User: The target is a DUF4406 domain-containing protein: MLKTKIYIAGKITGDPNYKDKFANMESELLKMPGTVIINPAKLPQGLTPADYTRICFAMIDSSDIVVFAPDYKESSGALLEMQYCRYIKKAWTAFEEYIMQRQIEIILKYLRTGGELNDSNMSKMRTGSDE

The starting minibinder is: SIKLNKKEMEITVDEAARLIKEFKKTKDLDVLDEIAFLHRILLSNSREDPEISRKLRAQQATVIEIIKQ

The predicted pose of the binder on its target:
């Protein structure tokens, strides 16, 4: 079965909470069936910037789409990855817009099957930014 | 995939705005489906257009609030 491969791009250097941030984004994306998340925050520490760039470009090459965290403009590494995506014509989008689109699509499918919305159902379908 | 220039994106944003008003009145899922389709087109076309991206985010938020009602 072919799955959609999604690479997460965003600020790592200078963000003491980057592992939790990327884990939260990964968790949100995995709510979409048929997805594989390529999360660079899981790479070992202690590599050089050149090593990370080389590895992350290979991850981007392997992905179907790159999703940029809201803080990507604060990261020279993420901005370099965006320029790479432009050059090789890799699909990319902003995380927030992607998630909201998918949440609306999931809700639409749920409602078409006769599903009933309540605070519990909405919480499962809409997660993230309040926390 | 459907490619839009700036004017076509603006027209698409305006059409989605009209459909959002209709969805608020009717809660018609066929209208919501049309909104979601237009937003999918905007998502793939607005990557480097911050004004269109801002409008898309605002419309997405409005749709979610209407669904909660």
């Amino acid at each position: 079965m072919l799955k959609t491969k999604i690479y997460i791009a965003g600020k790592i250097t200078g963000d003491p909470n980057y592992k939790d941030k990327f884990a939260n984004m990964e968790s949100e994306l995995l709510k979409m069936p048929g997805t594989v998340i390529i999360n660079p925050a899981k790479l070992p520490q202690g590599l050089t910037p050149a090593d990370y760039t080389r590895i992350c470009f290979a991850m981007i090459d392997s992905s179907d789409i790159v999703v940029f965290a809201p803080d990507y403009k604060e990261s020279s590494g993420a901005l370099l990855e965006m320029q790479y995506c432009r050059y090789i014509k890799k699909a990319w989008t902003a995380f927030e817009e992607y998630i909201m689109q998918r949440q609306i699509e999931i809700i639409l499918k749920y409602l078409r099957t006769g599903g009933e919305l309540n605070d519990s159902n909405m919480s499962k379908m809409r997660t993230g930014s309040d926390e | 995939s459907i490619k839009l220039n700036k004017k076509e994106m603006e027209i698409t944003v305006d059409e989605a705005a009209r459909l959002i008003k209709e969805f608020k009145k009717t809660k018609d899922l066929d209208v919501l489906d049309e909104i979601a389709f237009l937003h999918r087109i905007l998502l793939s076309n607005s990557r480097e257009d911050p004004e269109i991206s801002r409008k898309l985010r605002a419309q997405q938020a409005t749709v979610i609030e209407i669904i909660k009602q």

Where do they meet?

Model: Every structure and binding outcome here is a computer prediction, not a measurement. The binder has 69 residues, so higher numbers belong to the target, and lower ones to the binder unless stated. Its second and third helices cover a target helix bearing hydrophobic Met100, Ile104 and Leu108 among polar Glu97, Gln101, Arg102, Glu105 and Arg112. The loop between them reaches Trp92 on a target strand.

User: Asp30 in helix 2 forms a salt bridge with Arg112. Gln60 in helix 3 hydrogen-bonds to Glu97's backbone and touches Met100 and Ile104. What do D30N and Q60M do?

Model: Together they are predicted to weaken binding. Met60 lies against Glu97, Met100, Gln101 and Ile104, while Asn30 keeps only a hydrogen bond to Arg112. Losing the charge pair may hurt, but neither change is isolated.

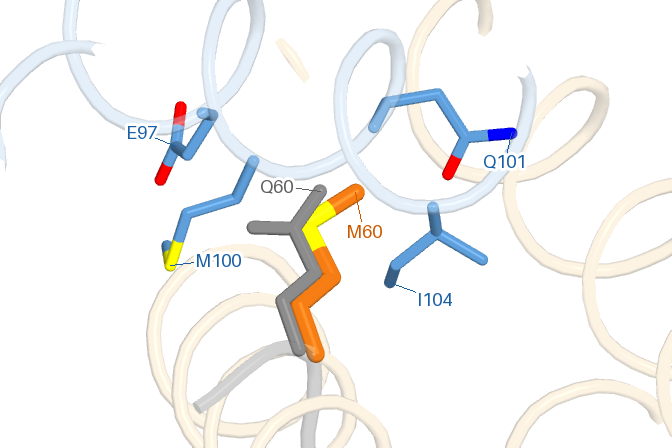
Q60M is shown with the old side chain gray, the new one orange, and target residues Glu97, Met100, Gln101 and Ile104 blue. These views use one predicted model apiece and draw its polar contacts as dashes; the text counts only contacts that most of the models share.

User: What about S53P? Ser53, early in helix 3, only grazes Glu97.

Model: This is predicted to strengthen binding, and the mutant becomes the incumbent, the design that further changes build on. Pro53 rests against Trp92, Arg47 pairs with Glu97, and Glu48 trades Arg86 for Lys89. Proline's ring probably suits the aromatic surface.

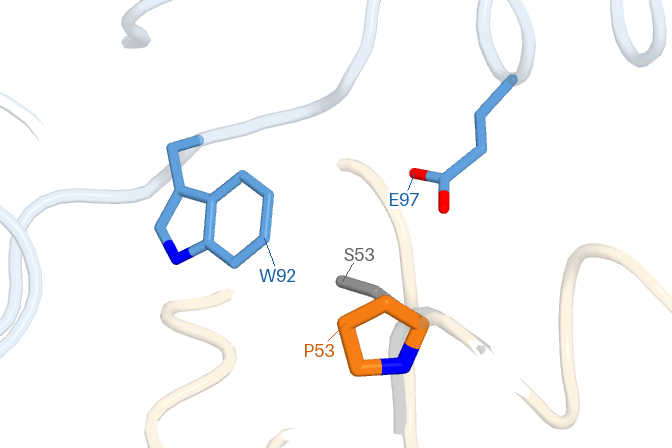
S53P is shown with target Trp92 and Glu97, the old binder laid onto the new pose.

User: Loop residue Glu48 now pairs with Lys89, and Pro50 in helix 3 brushes Arg86. How do E48S and P50K fare?

Model: Predicted binding weakens sharply. Neither new residue holds a steady contact, and Arg47 loses a hydrogen bond to Trp92's backbone. The salt bridge, proline's rigidity or both may help position the loop.

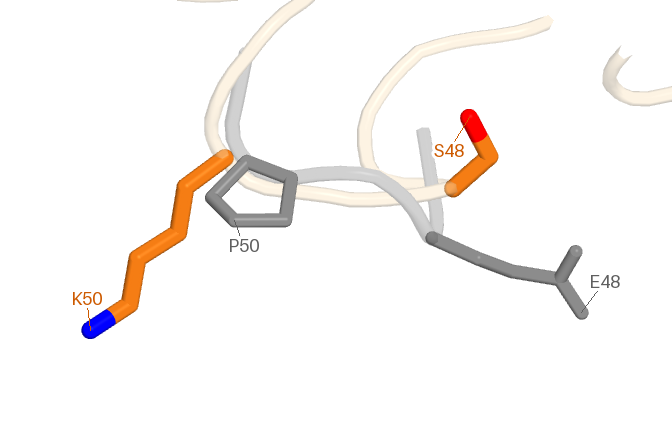
E48S and P50K are shown with the old binder laid onto the new pose.

User: Arg40 in helix 2 pairs with Glu105. What happens with R40F?

Model: Binding is predicted to weaken. Phe40 hardly reaches Gln101, so the ring apparently offers little in return for the salt bridge.

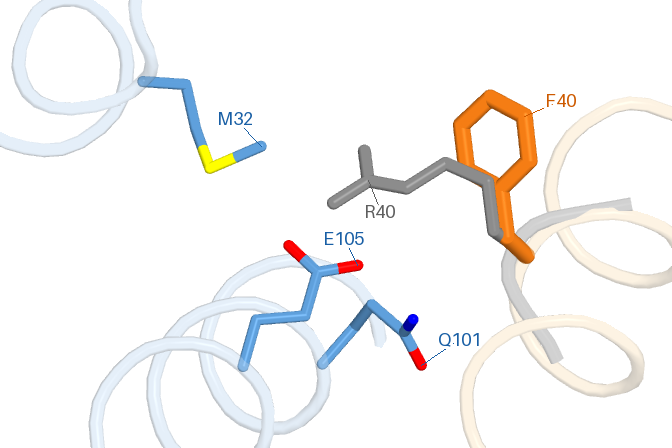
R40F is shown with target Met32, Gln101 and Glu105.

User: And R40S at that position, plus V63I, where helix 3 touches Ile104?

Model: The pair is predicted to weaken binding greatly. No reliable pose emerges, so contacts cannot explain why.

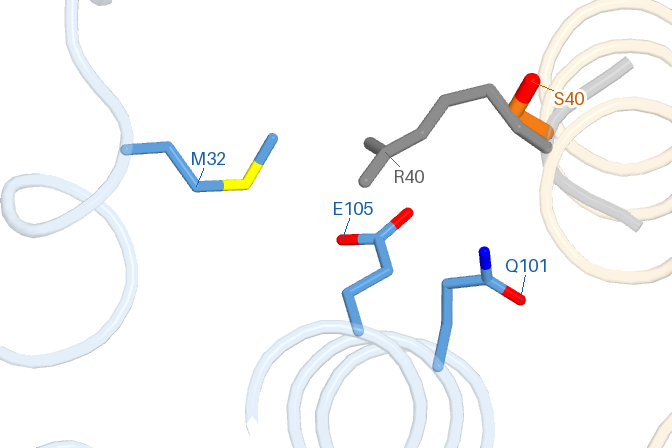
R40S is laid onto the earlier pose, near target Met32, Gln101 and Glu105.

User: Loop residue Arg47 hydrogen-bonds to Trp92, touches Thr93 and pairs with Glu97. Gln60 still bonds to Glu97's backbone. What of R47P with Q60L?

Model: They are predicted to strengthen binding, and both enter the incumbent. Pro47 sits against Trp92 and makes a backbone hydrogen bond to Arg86. Asn45 gains a bond to Trp92's backbone, and Ser46 to those of Cys85 and Lys90. Leu60 nestles among Glu97, Met100 and Gln101. A stiffer loop and nonpolar packing could both contribute.

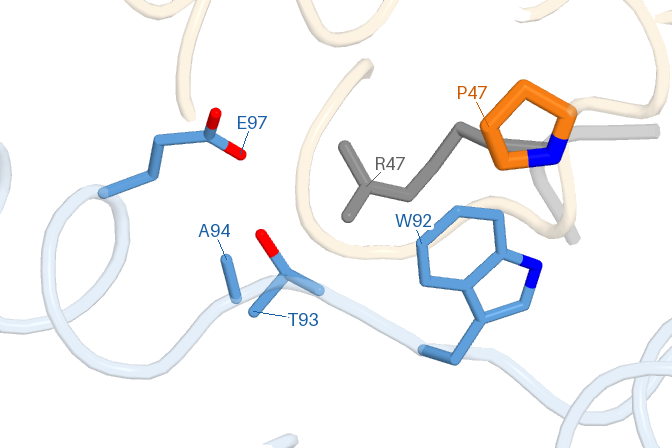
R47P is shown with target Trp92, Thr93, Ala94 and Glu97.

User: His39 in helix 2 skims Gln101, and Leu60 has the packing just described. What follows from H39N and L60I?

Model: Binding is expected to weaken substantially. Asn39 hydrogen-bonds to Gln101, but Ile60 exchanges Glu97 for Ile104, and the loop loses bonds to Trp92 and Cys85. Those losses may outweigh the gain.

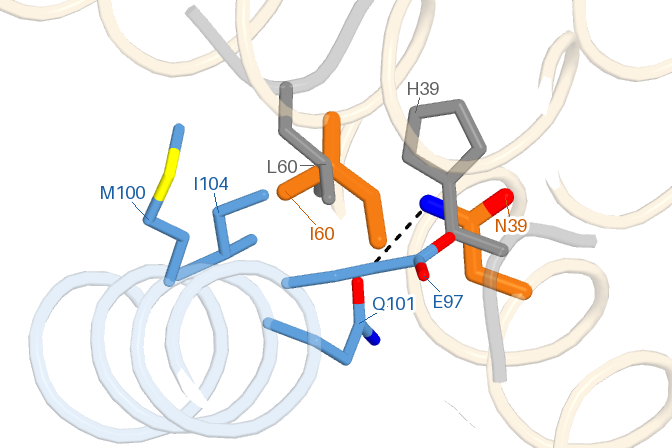
L60I and H39N are shown with target Glu97, Met100, Gln101 and Ile104.

User: Ala36 in helix 2 bonds to Gln101 through its backbone. What does A36S do?

Model: Predicted binding is essentially unchanged, so the incumbent keeps alanine. Ser36 adds a side-chain hydrogen bond to Gln101, which perhaps only repays the cost of taking its hydroxyl out of water.

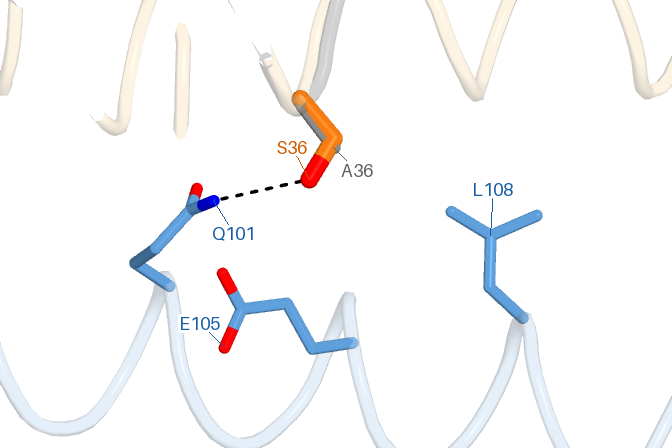
A36S is shown with target Gln101, Glu105 and Leu108.

User: Asp33 in helix 2 lies against Leu108, and Pro47 against Trp92. How about D33K with P47K?

Model: This mutant is predicted to weaken binding. It docks differently, with Lys33 on Leu111 and Lys47 just reaching Glu97. Added positive charge may be unwelcome near Arg112, Arg86 and Lys89.

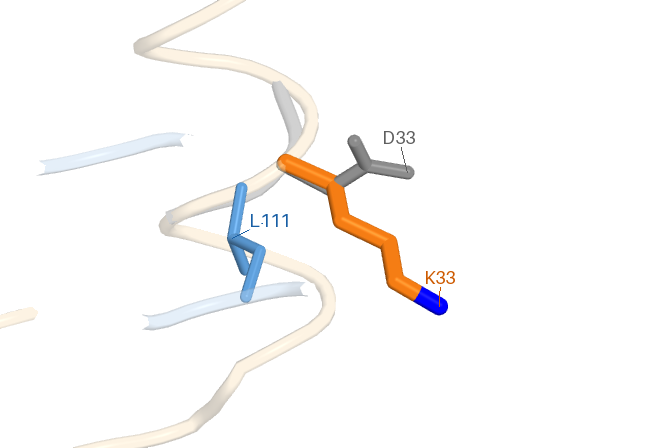
D33K is shown with target Leu111, the old binder laid onto the new pose.

User: Ala36 and Leu60 both contact Gln101. What if A36Y accompanies L60I?

Model: The prediction is for much weaker binding. Tyr36 touches Gln101 and Leu108 and hydrogen-bonds to Glu105, which loses its salt bridge with Arg40. Ile60 again leaves Glu97. Tyrosine's bulk may displace the helix, though either change could be responsible.

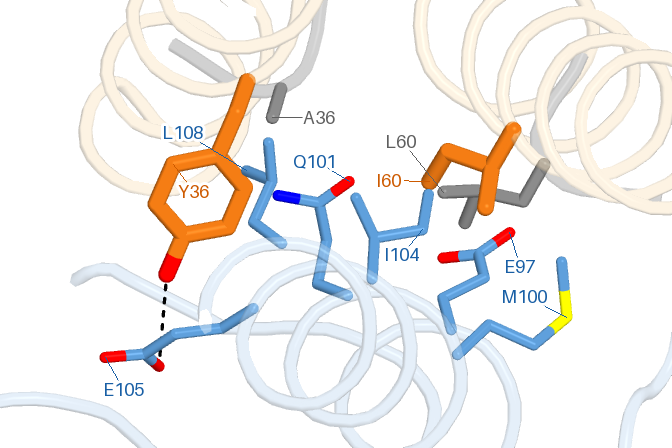
L60I and A36Y are shown with target Glu97, Met100, Gln101, Ile104, Glu105 and Leu108.

User: Leu29 in helix 2 touches Leu111 and bonds through its backbone to Arg112, while His39 skims Gln101. What about L29E and H39Y?

Model: They are predicted to weaken binding severely. The pose changes, Glu29 finds no lasting partner, and Tyr39 meets Ile104. A charge is plausibly a poor substitute for leucine on that hydrophobic patch.

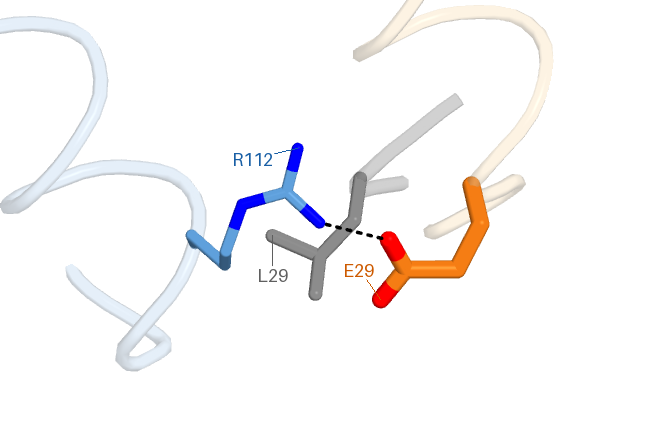
L29E is shown with target Arg112, the old binder laid onto the new pose.

User: What does P47K do alone, replacing the proline that contacts Trp92 and Arg86?

Model: It is predicted to weaken binding greatly. There is no dependable pose to inspect, but the result suggests that proline's shape matters, that lysine suits this basic patch poorly, or both.

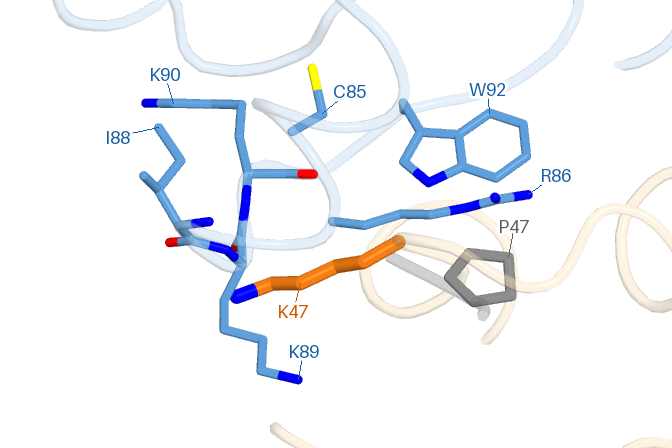
P47K is laid onto the earlier pose, near target Arg86, Lys89, Lys90 and Trp92.

User: In the loop, Asn45 bonds backbone to backbone with Trp92, while Leu60 covers Glu97, Met100 and Gln101. How do N45E and L60V compare?

Model: Predicted binding stays about level, and the incumbent stands. The pose shifts, leaving Glu45 grazing Ala91 and Val60 touching only Gln101. New contacts may compensate: binder Ser1, Ile2 and Leu32 meet target Asp64, Leu2 and Ile104, respectively.

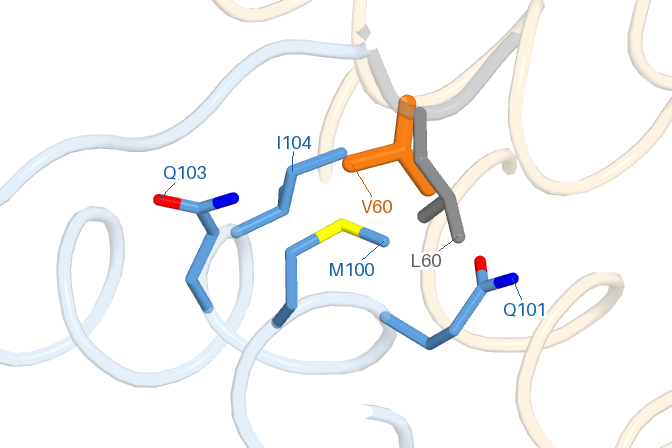
L60V is shown with target Met100, Gln101, Gln103 and Ile104, the old binder laid onto the new pose.

User: Returning to Asp33 on Leu108 and Pro47 on Trp92, what about D33K with P47R?

Model: Modelled binding weakens markedly. In a different pose, Lys33 touches Leu111 and Arg47 pairs with Glu97. That salt bridge seemingly cannot replace the incumbent's arrangement.

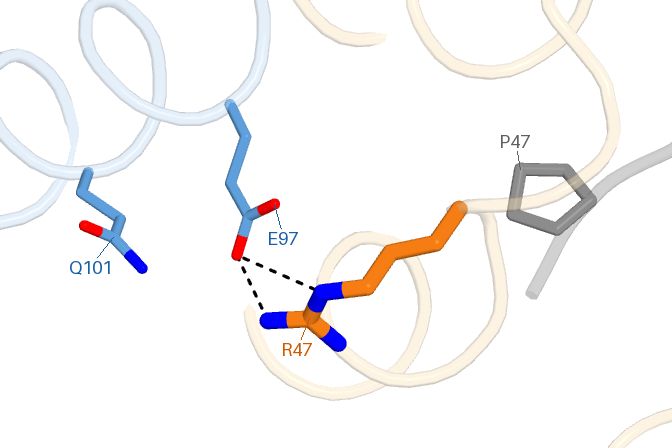
P47R is shown with target Glu97 and Gln101, the old binder laid onto the new pose.

User: Leu43 in helix 2 sits among Thr93, Glu97 and Gln101. What comes of L43Y?

Model: The change is predicted to weaken binding considerably. Tyr43 reaches target Ile65 and Tyr98, but the loop loses contacts with Trp92, Cys85 and Lys89. The larger ring probably pushes the loop out of place.

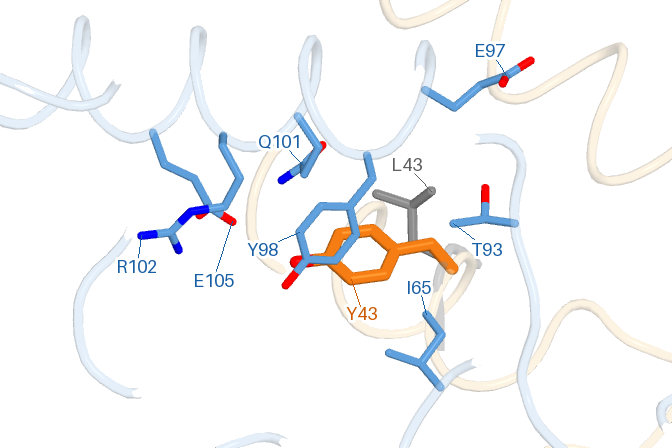
L43Y is shown with target Ile65, Thr93, Glu97, Tyr98 and Gln101.

User: Asp33 touches Leu108, and Arg40 pairs with Glu105. What do D33E and R40E do?

Model: Binding is predicted to strengthen, making this mutant the incumbent. The longer Glu33 keeps Leu108 and adds a salt bridge to Arg112. Glu40 pairs with Arg102 and hydrogen-bonds to Gln101. Together these gains presumably outweigh repulsion from nearby Glu105.

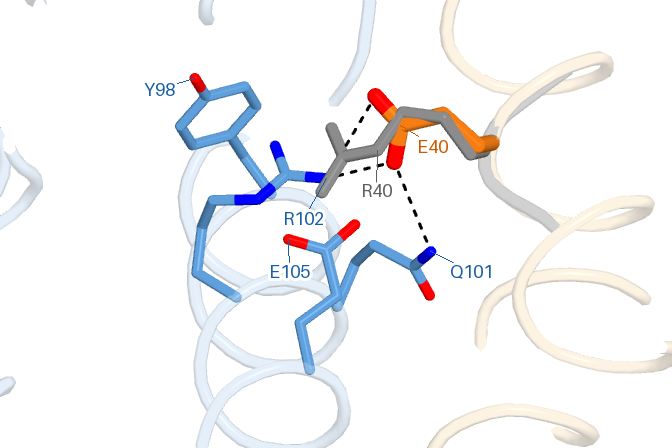
R40E is shown with target Tyr98, Gln101, Arg102 and Glu105.

User: And L60H, where leucine lies across Glu97, Met100 and Gln101?

Model: It is predicted to weaken binding steeply. His60 hydrogen-bonds to Gln103 and Met100's backbone but leaves Glu97 and Gln101, and the loop's bonds rearrange. A polar ring likely fits here less well than leucine.

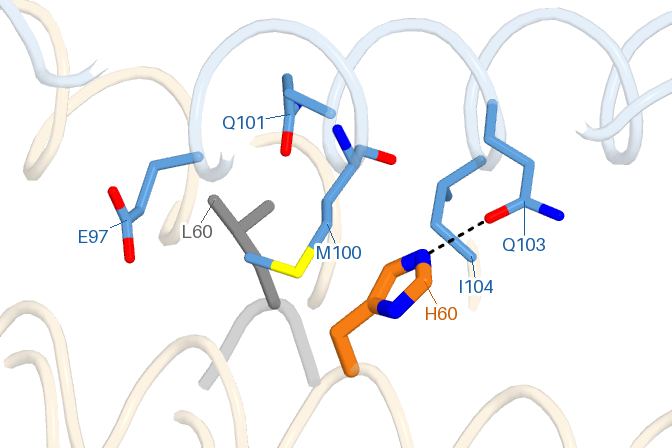
L60H is shown with target Glu97, Met100, Gln101, Gln103 and Ile104.

User: Which design is best overall?

Model: The incumbent carrying D33E, R40E, R47P, S53P and Q60L, which is predicted to bind far more strongly than the start: SIKLNKKEMEITVDEAARLIKEFKKTKDLDVLEEIAFLHEILLSNSPEDPEIPRKLRAQLATVIEIIKQ

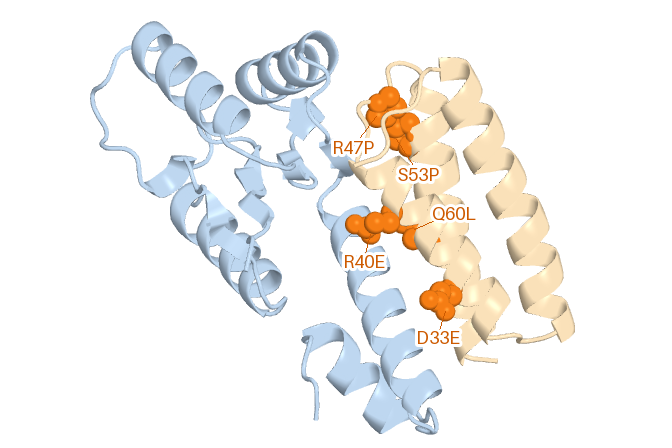
The final complex shows the target in pale blue and the binder in pale orange, with changed side chains as orange spheres.

User: What does this target want from a binder?

Model: The predictions favor nonpolar side chains along the target helix: Leu29 and Leu32 on Leu108, Val63 and Ile64 on Ile104, and leucines at 43 and 60 around Gln101. They favor prolines at 47 and 53, with a loop that hydrogen-bonds through Asn45 and Ser46 around Trp92. Acidic residues complete the interface, with 30 and 33 facing Arg112, 40 facing Arg102, and 48 facing Lys89.

They disfavor phenylalanine at 40, tyrosine at 43, lysine at 47 and histidine at 60. Lysine at 33 and isoleucine at 60 also look risky, though both appear only in paired changes. An extra hydrogen bond or a larger ring seems to offer little when existing packing and loop contacts give way.